Editing a nanobody against dihydrofolate reductase

The surface this nanobody covers on dihydrofolate reductase from Thiohalorhabdus denitrificans centers on a helix where small alanines and larger nonpolar side chains sit among a glutamine and two glutamates. Beside it lie a proline and phenylalanine pair, an aspartate and the beginning of the enzyme's chain. None of the binders here has been made or tested, and all structures and binding effects are computed predictions.

Target sequence: MQITMIMAASDNGVIGVDNRLPWALPDDLRFFARQTRGKMVLMGRRTYDSLGPTAERPNPLPGRILLVVTGRPGDFPLECEEVVPVGSVQEGLAMAEALGEEELMVAGGHSVFMEAWPFADRILLTRVHGQFEGDTFVPDPDPRKWREVSSEHHPVDPDHAYPFTTSTLERRT

Starting nanobody: EVQLVESGGGLVQAGESLRLSCAASGSVSNILVTGWYRQPPGKQREGVAAITNDDKPFYAESVKGRFAISKANAKNTVYLQMNSLRPEDTAVYYCKVRIEGGKYWGQGTQVTVSS

Modelled complex:
């Protein structure tokens, strides 16, 4: 099973502020949707809650199975066939392995990224160009451990106030 | 870094049991998850079971209630108890570990279930 982290971070490493993204990038959201479609997606409880799930729509990312890391999985209110609480990142990984998943997507937040980082094979990194104020950060991937295999630059346009670069990073073996 | 040796495969009749062993050696302190996969004849490799470092087991639907994964705490060994075996369980069974910075496979052990 390949473990892929998918994230957006500013030039200064910001991934969030007050459980929100400090930018709106519709093409990056479409990229996220394409990359995660048909896959299991591991995320923290706060990240799940930020997607606006409801009792009527517990899966805010249709066409994916969500693994939601929570300290009390037995008390998780919105469990369904497509939304599965797990007690840890390790449990999410073990479930995906047992089910024979070819690729597990890791969609954050901070604690889920940090716990998955030592075990991840690939990073799909969106670098949002600019300096942002935020309360949640990730480190820059170490180029001695991570090789950039592709990148694509996206300029400012009427729908995107910030330029951004999408990169694929692979763990050096 | 990590070597995996599977054992316990063989030929059995339907309804019988086997226990597979996966012994890990080398840099074993960083193992996060240990799993069992199988490759049936002419098919792609599929997941069977996995266990966390804190002994939480997970299973594929096809083997739930028949198979049990466990660990020997002091031996760096993971077991797959396979009960009520069916001809459809015929495969090469592989042990896999995920560690910091890598993943490792065993060479596999043949399980053949005759009707």
């Amino acid at each position: 099973m390949q473990i892929t982290m998918i994230m957006a971070a500013s030039d200064n490493g910001v991934i969030g502020v007050d459980n929100r993204l400090p930018w709106a990038l519709p093409d990056d959201l479409r990229f996220f949707a394409r990359q995660t479609r048909g896959k299991m997606v591991l995320m923290g409880r706060r990240t799940y809650d930020s997607l606006g799930p409801t009792a009527e729509r517990p899966n805010p990312l249709p066409g994916r199975i969500l693994l939601v890391v929570t300290g009390r999985p037995g008390d998780f209110p919105l469990e369904c066939e497509e939304v599965v609480p797990v007690g840890s990142v390790q449990e999410g990984l073990a479930m995906a392995e047992a089910l024979g998943e070819e690729e597990l997507m890791v969609a954050g937040g901070h604690s889920v990224f940090m716990e998955a980082w030592p075990f991840a094979d690939r990073i799909l990194l969106t670098r949002v160009h600019g300096q942002f104020e935020g309360d949640t950060f990730v480190p820059d991937p170490d180029p001695r451990k991570w090789r950039e295999v592709s990148s694509e630059h996206h300029p400012v346009d009427p729908d995107h106030a910030y330029p951004f670069t999408t990169s694929t990073l692979e763990r050096r073996t | 870094e990590v070597q995996l040796v599977e054992s316990g495969g063989g030929l059995v009749q339907a309804g019988e049991s086997l226990r597979l062993s996966c012994a890990a050696s080398g840099s074993v302190s960083n193992i996060l998850v240990t799993g069992w996969y199988r490759q049936p004849p002419g098919k792609q490799r599929e997941g069977v079971a996995a266990i966390t470092n804190d002994d939480k087991p997970f299973y594929a639907e096809s083997v739930k209630g028949r198979f049990a994964i466990s660990k020997a705490n002091a031996k760096n060994t993971v077991y797959l108890q396979m009960n009520s075996l069916r001809p459809e369980d015929t495969a090469v069974y592989y042990c896999k570990v995920r560690i910091e910075g890598g993943k490792y496979w065993g060479q596999g052990t043949q399980v053949t279930v005759s009707s």

Residues are numbered sequentially along each chain, with no antibody numbering scheme. The binder uses all three of its binding loops, CDR1, CDR2 and CDR3. At the start, its Leu32, Val33, Ala50, Thr52 and Phe58 cover the helix, while its Tyr37 and Lys96 hold the target's Glu97. CDR3 also reaches the target's Pro118, Phe119 and Asp121. Each variant is made from the best design so far and compared with it.

The first variant changes serine 29 to alanine and aspartate 55 to glycine, and the predicted effect on binding is an increase. Neither position, in CDR1 and CDR2 respectively, has a lasting contact with the target before or after, so the contacts do not explain the gain. Both edits are carried forward.

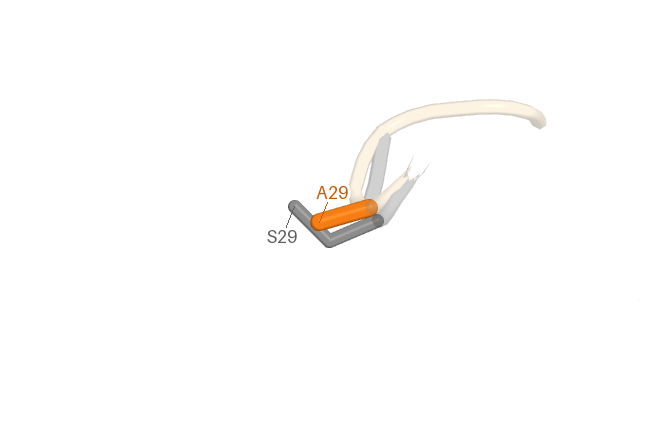
Serine 29 to alanine, with the old side chain gray and the new one orange; target residues, blue in the close-ups, are too distant to appear here. Throughout, dashed lines are the polar contacts of just the one model drawn; only those that persist from model to model count as bonds in the text.

As a result of changing glutamate 100 to tyrosine, predicted affinity decreases. In CDR3, the glutamate rests against the target's Pro118, and the tyrosine reaches the neighboring Phe119 as well. However, the binder's Arg98 stops packing against that phenylalanine, and its Lys103 loses a salt bridge to the target's Asp121. The new ring may cost its neighbors more than it contributes, and the edit is dropped.

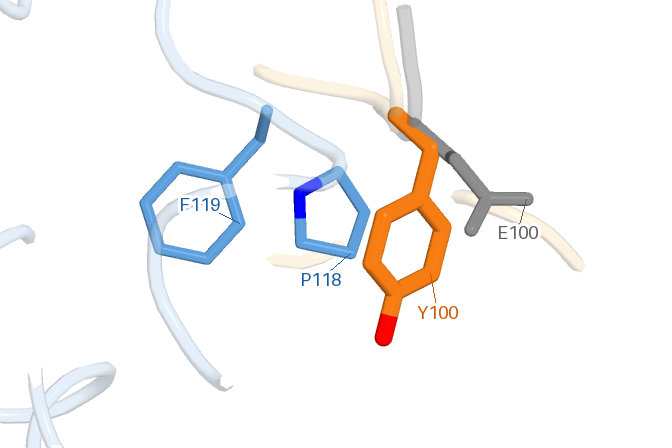
Glutamate 100 to tyrosine, beside the target's Pro118 and Phe119.

Changing aspartate 54 to histidine and arginine 98 to tyrosine is expected to make a far looser binder. The binder's Asp54 has no stable contact, but its Arg98 has salt bridges to the target's Glu97 and Asp121, hydrogen bonds to the backbone of Met1 and Phe119, and packing against Ile3 and Phe119. A rigid ring may fit poorly where the flexible arginine lies, but the variant cannot be placed reliably and either edit could be responsible. Neither is kept.

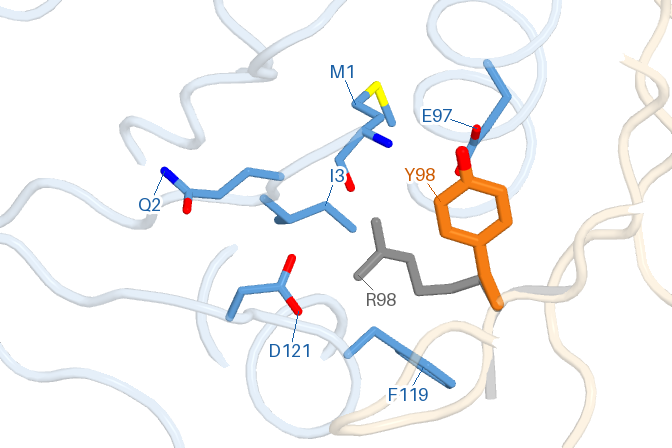
Arginine 98 to tyrosine, overlaid on the earlier design's pose near the target's Met1, Ile3, Glu97, Phe119 and Asp121.

For arginine 98 to isoleucine, the computed change in binding is an increase. The arginine's salt bridges and hydrogen bonds give way to simple packing against the target's Glu97 and Phe119. The binder's Lys103 also gains contact with the target's Ile3 and loses its hydrogen bond to the backbone of Met1. Burying a charge means stripping away water, so a compact nonpolar side chain may be the better bargain beside a phenylalanine. Ile98 joins the best design so far.

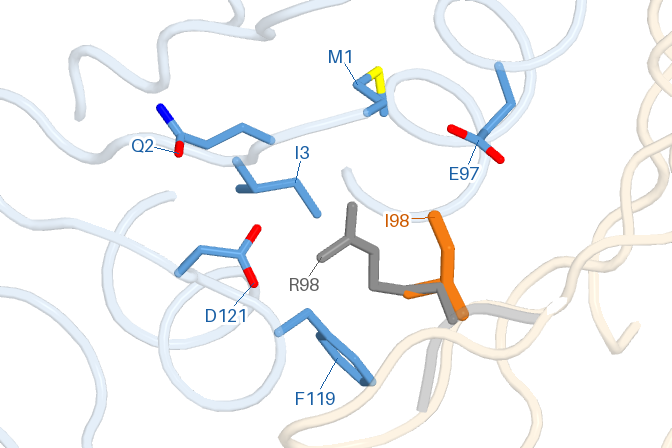
Arginine 98 to isoleucine, with the target's Met1, Ile3, Glu97, Phe119 and Asp121.

With leucine 32 to valine and glycine 101 to glutamate, predicted affinity falls sharply. Before the edits, the binder's Leu32 lies against the target's Gln90 and Phe119, and its Gly101 shares a backbone-to-backbone hydrogen bond with the target's Pro118. The variant has no dependable bound structure, and this pair alone cannot tell us which edit does the harm. Both are set aside.

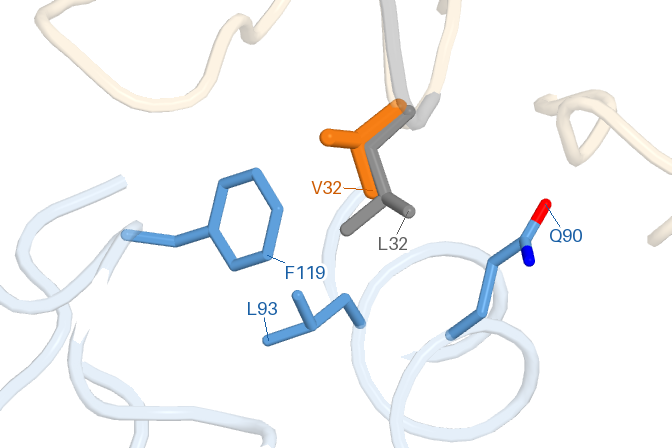
Leucine 32 to valine, overlaid on the earlier design's pose near the target's Gln90, Leu93 and Phe119.

Combining leucine 32 to isoleucine, phenylalanine 58 to leucine and lysine 103 to arginine is predicted to loosen binding greatly. The binder's Ile32 keeps the same partners, and its Arg103 keeps the lysine's contacts while adding a hydrogen bond to the backbone of the target's Met1. In CDR2, Leu58 still meets the target's Ala94 and Met95 but no longer reaches Glu91. Losing the broad ring over the helix is a plausible cause, though it is not isolated here. The variant is discarded.

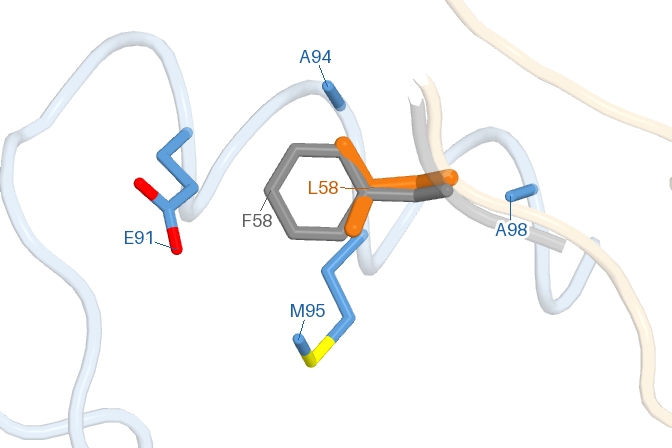
Phenylalanine 58 to leucine, with the target's Glu91, Ala94, Met95 and Ala98.

For asparagine 53 to aspartate, tyrosine 59 to isoleucine and lysine 103 to arginine, the predicted change in binding is a large decrease. The binder's position 53 loses a backbone hydrogen bond to the target's Gln90, while its position 59 stays at the fringe. Its Arg103 keeps the polar contacts but leaves the target's Ile3, and its Val33 gains contact with the target's Glu97. An added negative charge near an acidic helix may contribute to the loss. None of the edits is retained.

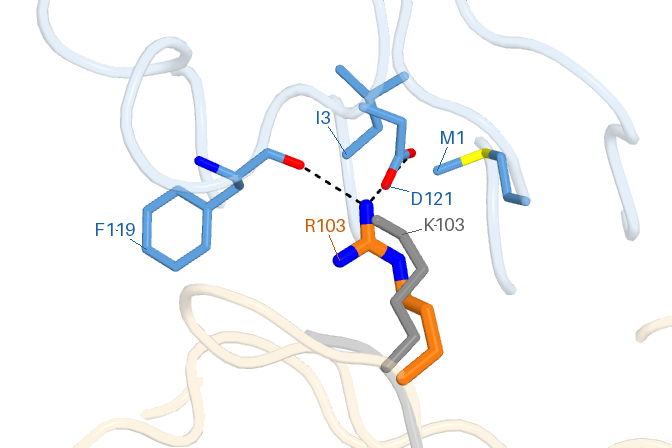
Lysine 103 to arginine, with the target's Met1, Ile3, Phe119 and Asp121.

As a result of leucine 32 to tyrosine, threonine 52 to tyrosine and phenylalanine 58 to leucine, computed affinity drops steeply. All three original side chains lie on the target's helix, with the threonine against its Gln90 and Glu91. Two bulky rings could crowd this face while the leucine leaves a gap, but there is no trustworthy pose to confirm that. The best design so far stands.

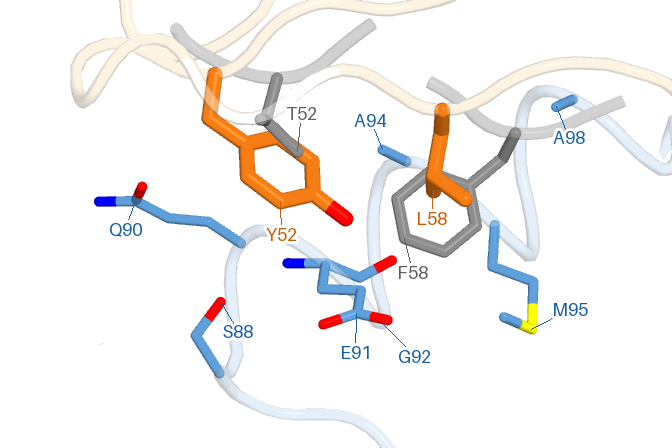
Phenylalanine 58 to leucine and threonine 52 to tyrosine, with the target's Gln90, Glu91, Ala94 and Met95.

Glutamate 100 to tyrosine, now in a binder carrying Ile98, is expected to give much looser binding. The glutamate's contact with the target's Pro118 is well defined, whereas the variant finds no convincing placement. Interference with the binder's Arg98 therefore seems an incomplete explanation for this tyrosine's earlier result, since the arginine is gone. The glutamate stays.

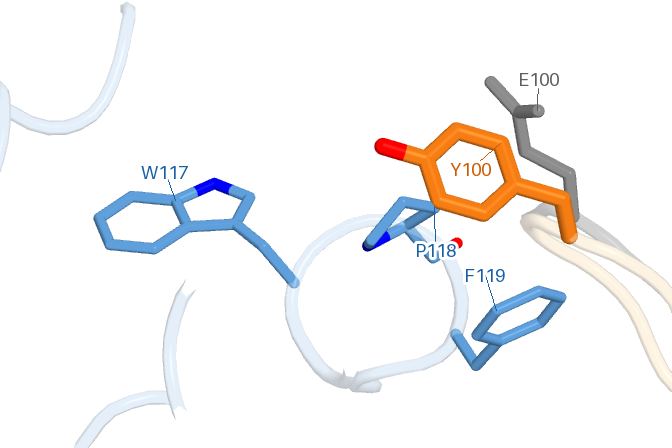
Glutamate 100 to tyrosine, overlaid on the earlier design's pose near the target's Trp117, Pro118 and Phe119.

The modelled effect of glycine 101 to glutamate alone is a large decrease in binding. The glycine hydrogen bonds to the backbone of the target's Pro118, and how the variant would sit is uncertain. Glycine allows backbone shapes that other residues resist, and CDR3 may need one here. This edit, which is dropped, could by itself account for the earlier loss when it was paired with valine at binder position 32.

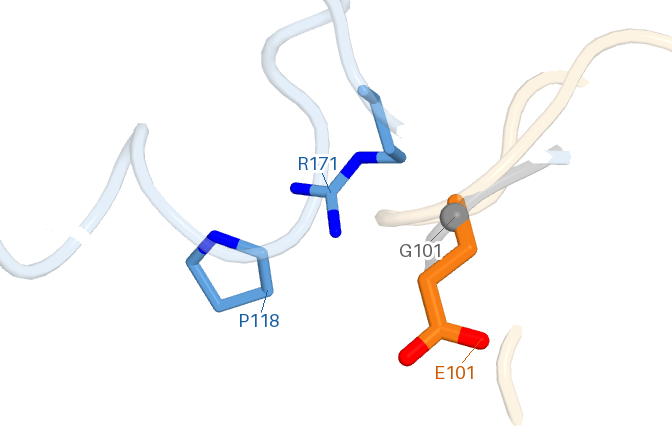
Glycine 101 to glutamate, overlaid on the earlier design's pose near the target's Pro118 and Arg171.

After an edit of glutamate 100 to leucine, predicted affinity is far lower. A nonpolar side chain might seem a natural partner for the target's Pro118, yet the variant settles into no reliable pose. Hydrophobicity alone appears insufficient at this spot, and the leucine is not kept.

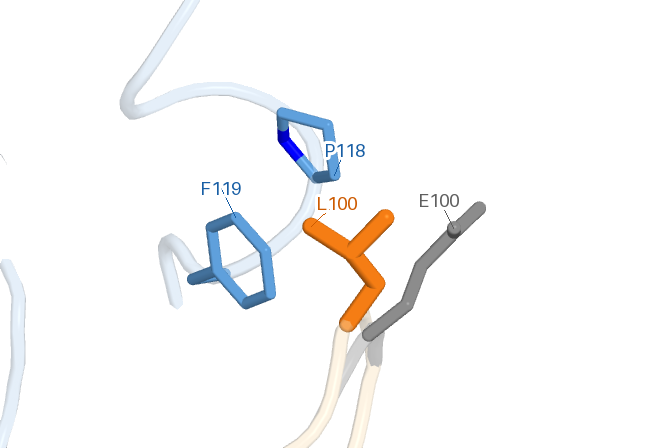
Glutamate 100 to leucine, overlaid on the earlier design's pose near the target's Pro118 and Phe119.

Glutamate 100 to glutamine is predicted to make a much looser binder. Glutamine has nearly the same shape and still rests on the target's Pro118, so the contacts offer no explanation. The negative charge may matter to this version of the loop, although it forms no salt bridge with the target. The glutamate again remains.

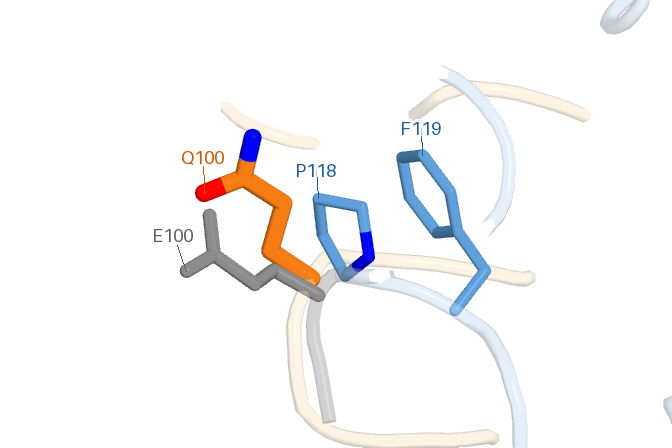
Glutamate 100 to glutamine, with the target's Pro118 and Phe119.

For valine 33 to serine, phenylalanine 58 to tyrosine and glycine 101 to lysine, the computed change in binding is a large decrease. The valine and phenylalanine both cover the target's Ala94, and the variant's own contacts cannot be read with confidence. A polar serine may suit that alanine poorly, and replacing the glycine may again strain CDR3. All three edits are left behind.

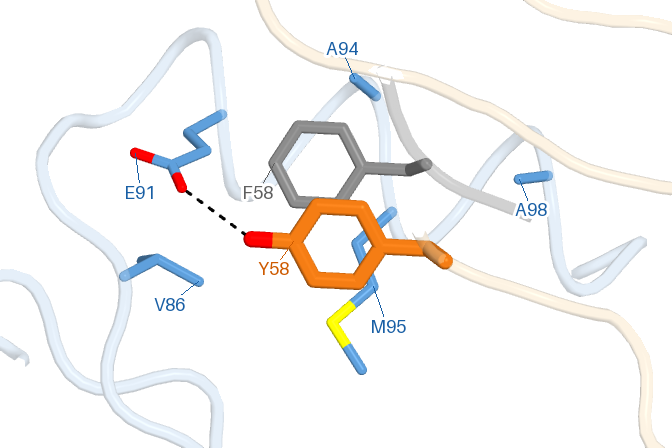
Phenylalanine 58 to tyrosine, with the target's Glu91, Ala94, Met95 and Ala98.

As a result of leucine 32 to valine, isoleucine 99 to serine and glutamate 100 to tyrosine, predicted affinity increases. The valine keeps contact with the target's Gln90 and Phe119, and the serine, like the isoleucine before it, only grazes that phenylalanine. The tyrosine spans the target's Pro118 and Phe119, and the binder's Ile98 now reaches the target's Leu93. In exchange, the binder's Gly101 loses its backbone hydrogen bond, and its Lys103 leaves the target's Ile3.

Since the same tyrosine fares worse both times it comes alone, the accompanying edits appear to matter. One or both smaller side chains may let CDR3 settle differently against the nonpolar patch, though no single edit can take the credit. All three are carried forward.

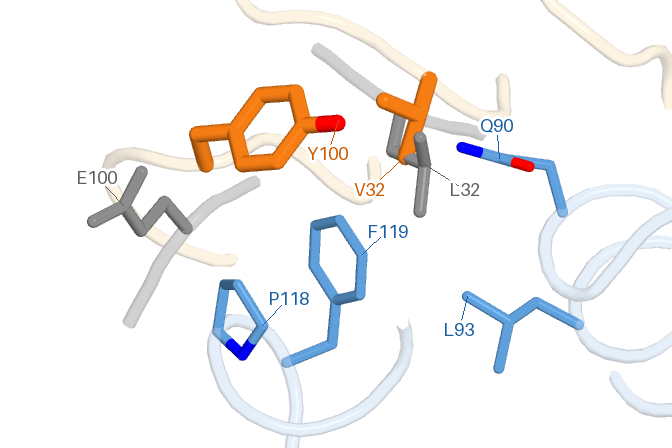
Leucine 32 to valine and glutamate 100 to tyrosine, with the target's Gln90, Leu93, Pro118 and Phe119.

Threonine 52 to histidine with tyrosine 100 to proline is expected to leave the binder far looser. The histidine gains a hydrogen bond to the target's Gln90 but gives up packing against Glu91, which now forms a salt bridge with the binder's Lys56. The proline touches the target's Phe119 without reaching Pro118, and the binder's Ile98 loses the target's Leu93. The new polar contacts apparently fail to repay the lost packing, and neither edit is kept.

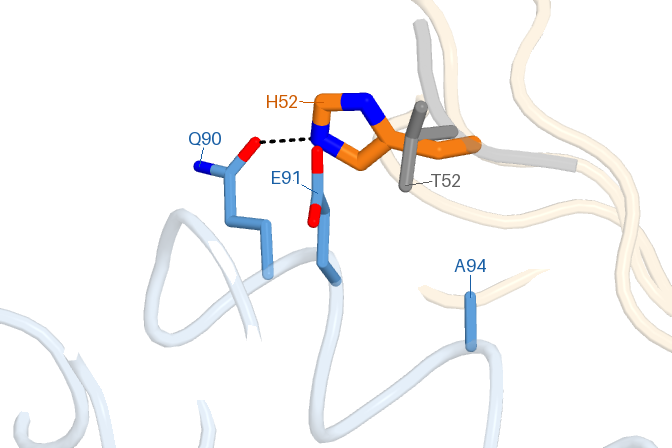
Threonine 52 to histidine, with the target's Gln90, Glu91 and Ala94.

The predicted effect of phenylalanine 58 to tyrosine, isoleucine 98 to arginine and serine 99 to glycine is a decrease in binding. The tyrosine adds a hydrogen bond to the target's Glu91, and the glycine stays peripheral. The arginine recovers its earlier contacts except the salt bridge to the target's Glu97, but lacks the isoleucine's packing against that residue and Leu93. Elsewhere, the binder's Val33, Lys56 and Gly101 gain contacts, while its Lys103 loses its bonds to the target's Phe119 and Asp121. The arginine may be displacing this lysine from shared partners. The variant is dropped.

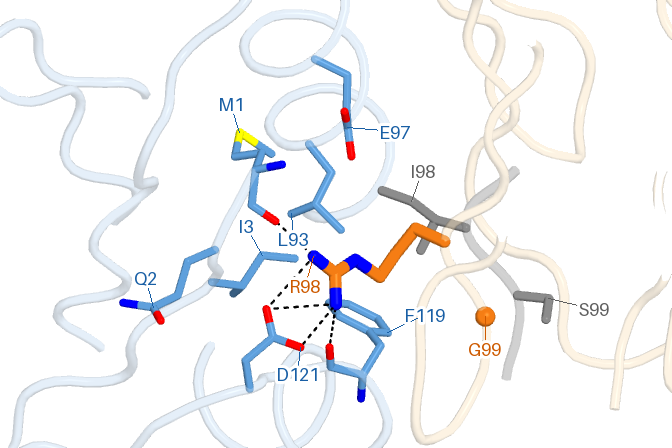
Isoleucine 98 to arginine and serine 99 to glycine, with the target's Met1, Ile3, Leu93, Glu97, Phe119 and Asp121.

With tyrosine 59 to phenylalanine and serine 99 to proline, modelled affinity falls a long way. The original tyrosine only brushes the target's Ala98 and Leu99, and the serine its Phe119, so little direct contact is at stake. Proline restricts the backbone and might distort CDR3, but without a credible pose that remains a guess. Neither edit is adopted.

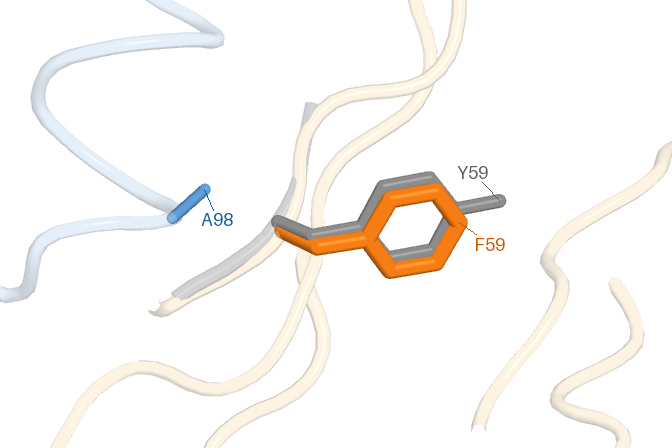
Tyrosine 59 to phenylalanine, overlaid on the earlier design's pose near the target's Ala98.

The best design overall carries serine 29 to alanine, leucine 32 to valine, aspartate 55 to glycine, arginine 98 to isoleucine, isoleucine 99 to serine and glutamate 100 to tyrosine. It is predicted to bind far better than the starting nanobody, and its interface is modelled with confidence.

Final nanobody: EVQLVESGGGLVQAGESLRLSCAASGSVANIVVTGWYRQPPGKQREGVAAITNDGKPFYAESVKGRFAISKANAKNTVYLQMNSLRPEDTAVYYCKVISYGGKYWGQGTQVTVSS

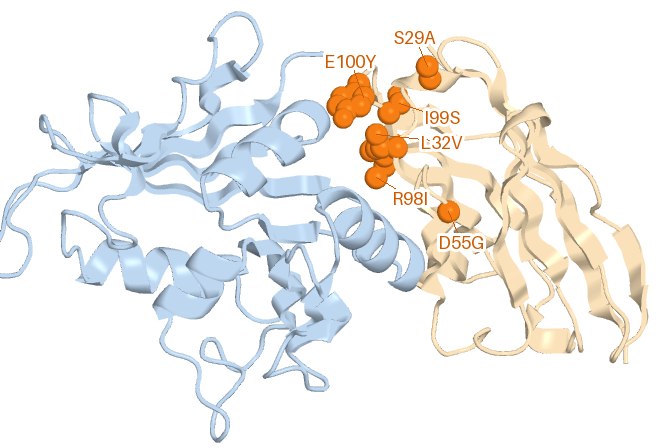
The whole final complex, with the target pale blue, the binder pale orange and the side chains that differ from the start as orange spheres.

Against this target, the predictions favor close packing supported by a few polar anchors. Along the helix, that means compact side chains at binder positions 32, 33, 50 and 52, and a phenylalanine at 58 lying across the target's Glu91, Ala94 and Met95. The anchors are the binder's Tyr37 and Lys96, never edited here, on the target's Glu97, and the binder's Lys103 on the target's Asp121. In CDR3, the predictions favor a nonpolar isoleucine at 98 against the target's Leu93 and Phe119. A tyrosine at binder position 100 is favored only in company with Val32 and Ser99; without them, glutamate does better than every replacement tried.

The predictions disfavor replacing the binder's Gly101 with a charged residue. On the weaker evidence of combined edits, they also argue against large rings at binder position 52, leucine at 58, tyrosine at 98, proline at 99 or 100 and arginine at 103. Extra hydrogen bonds and salt bridges appear to be a poor trade when they cost packing around the target's Leu93 and Phe119.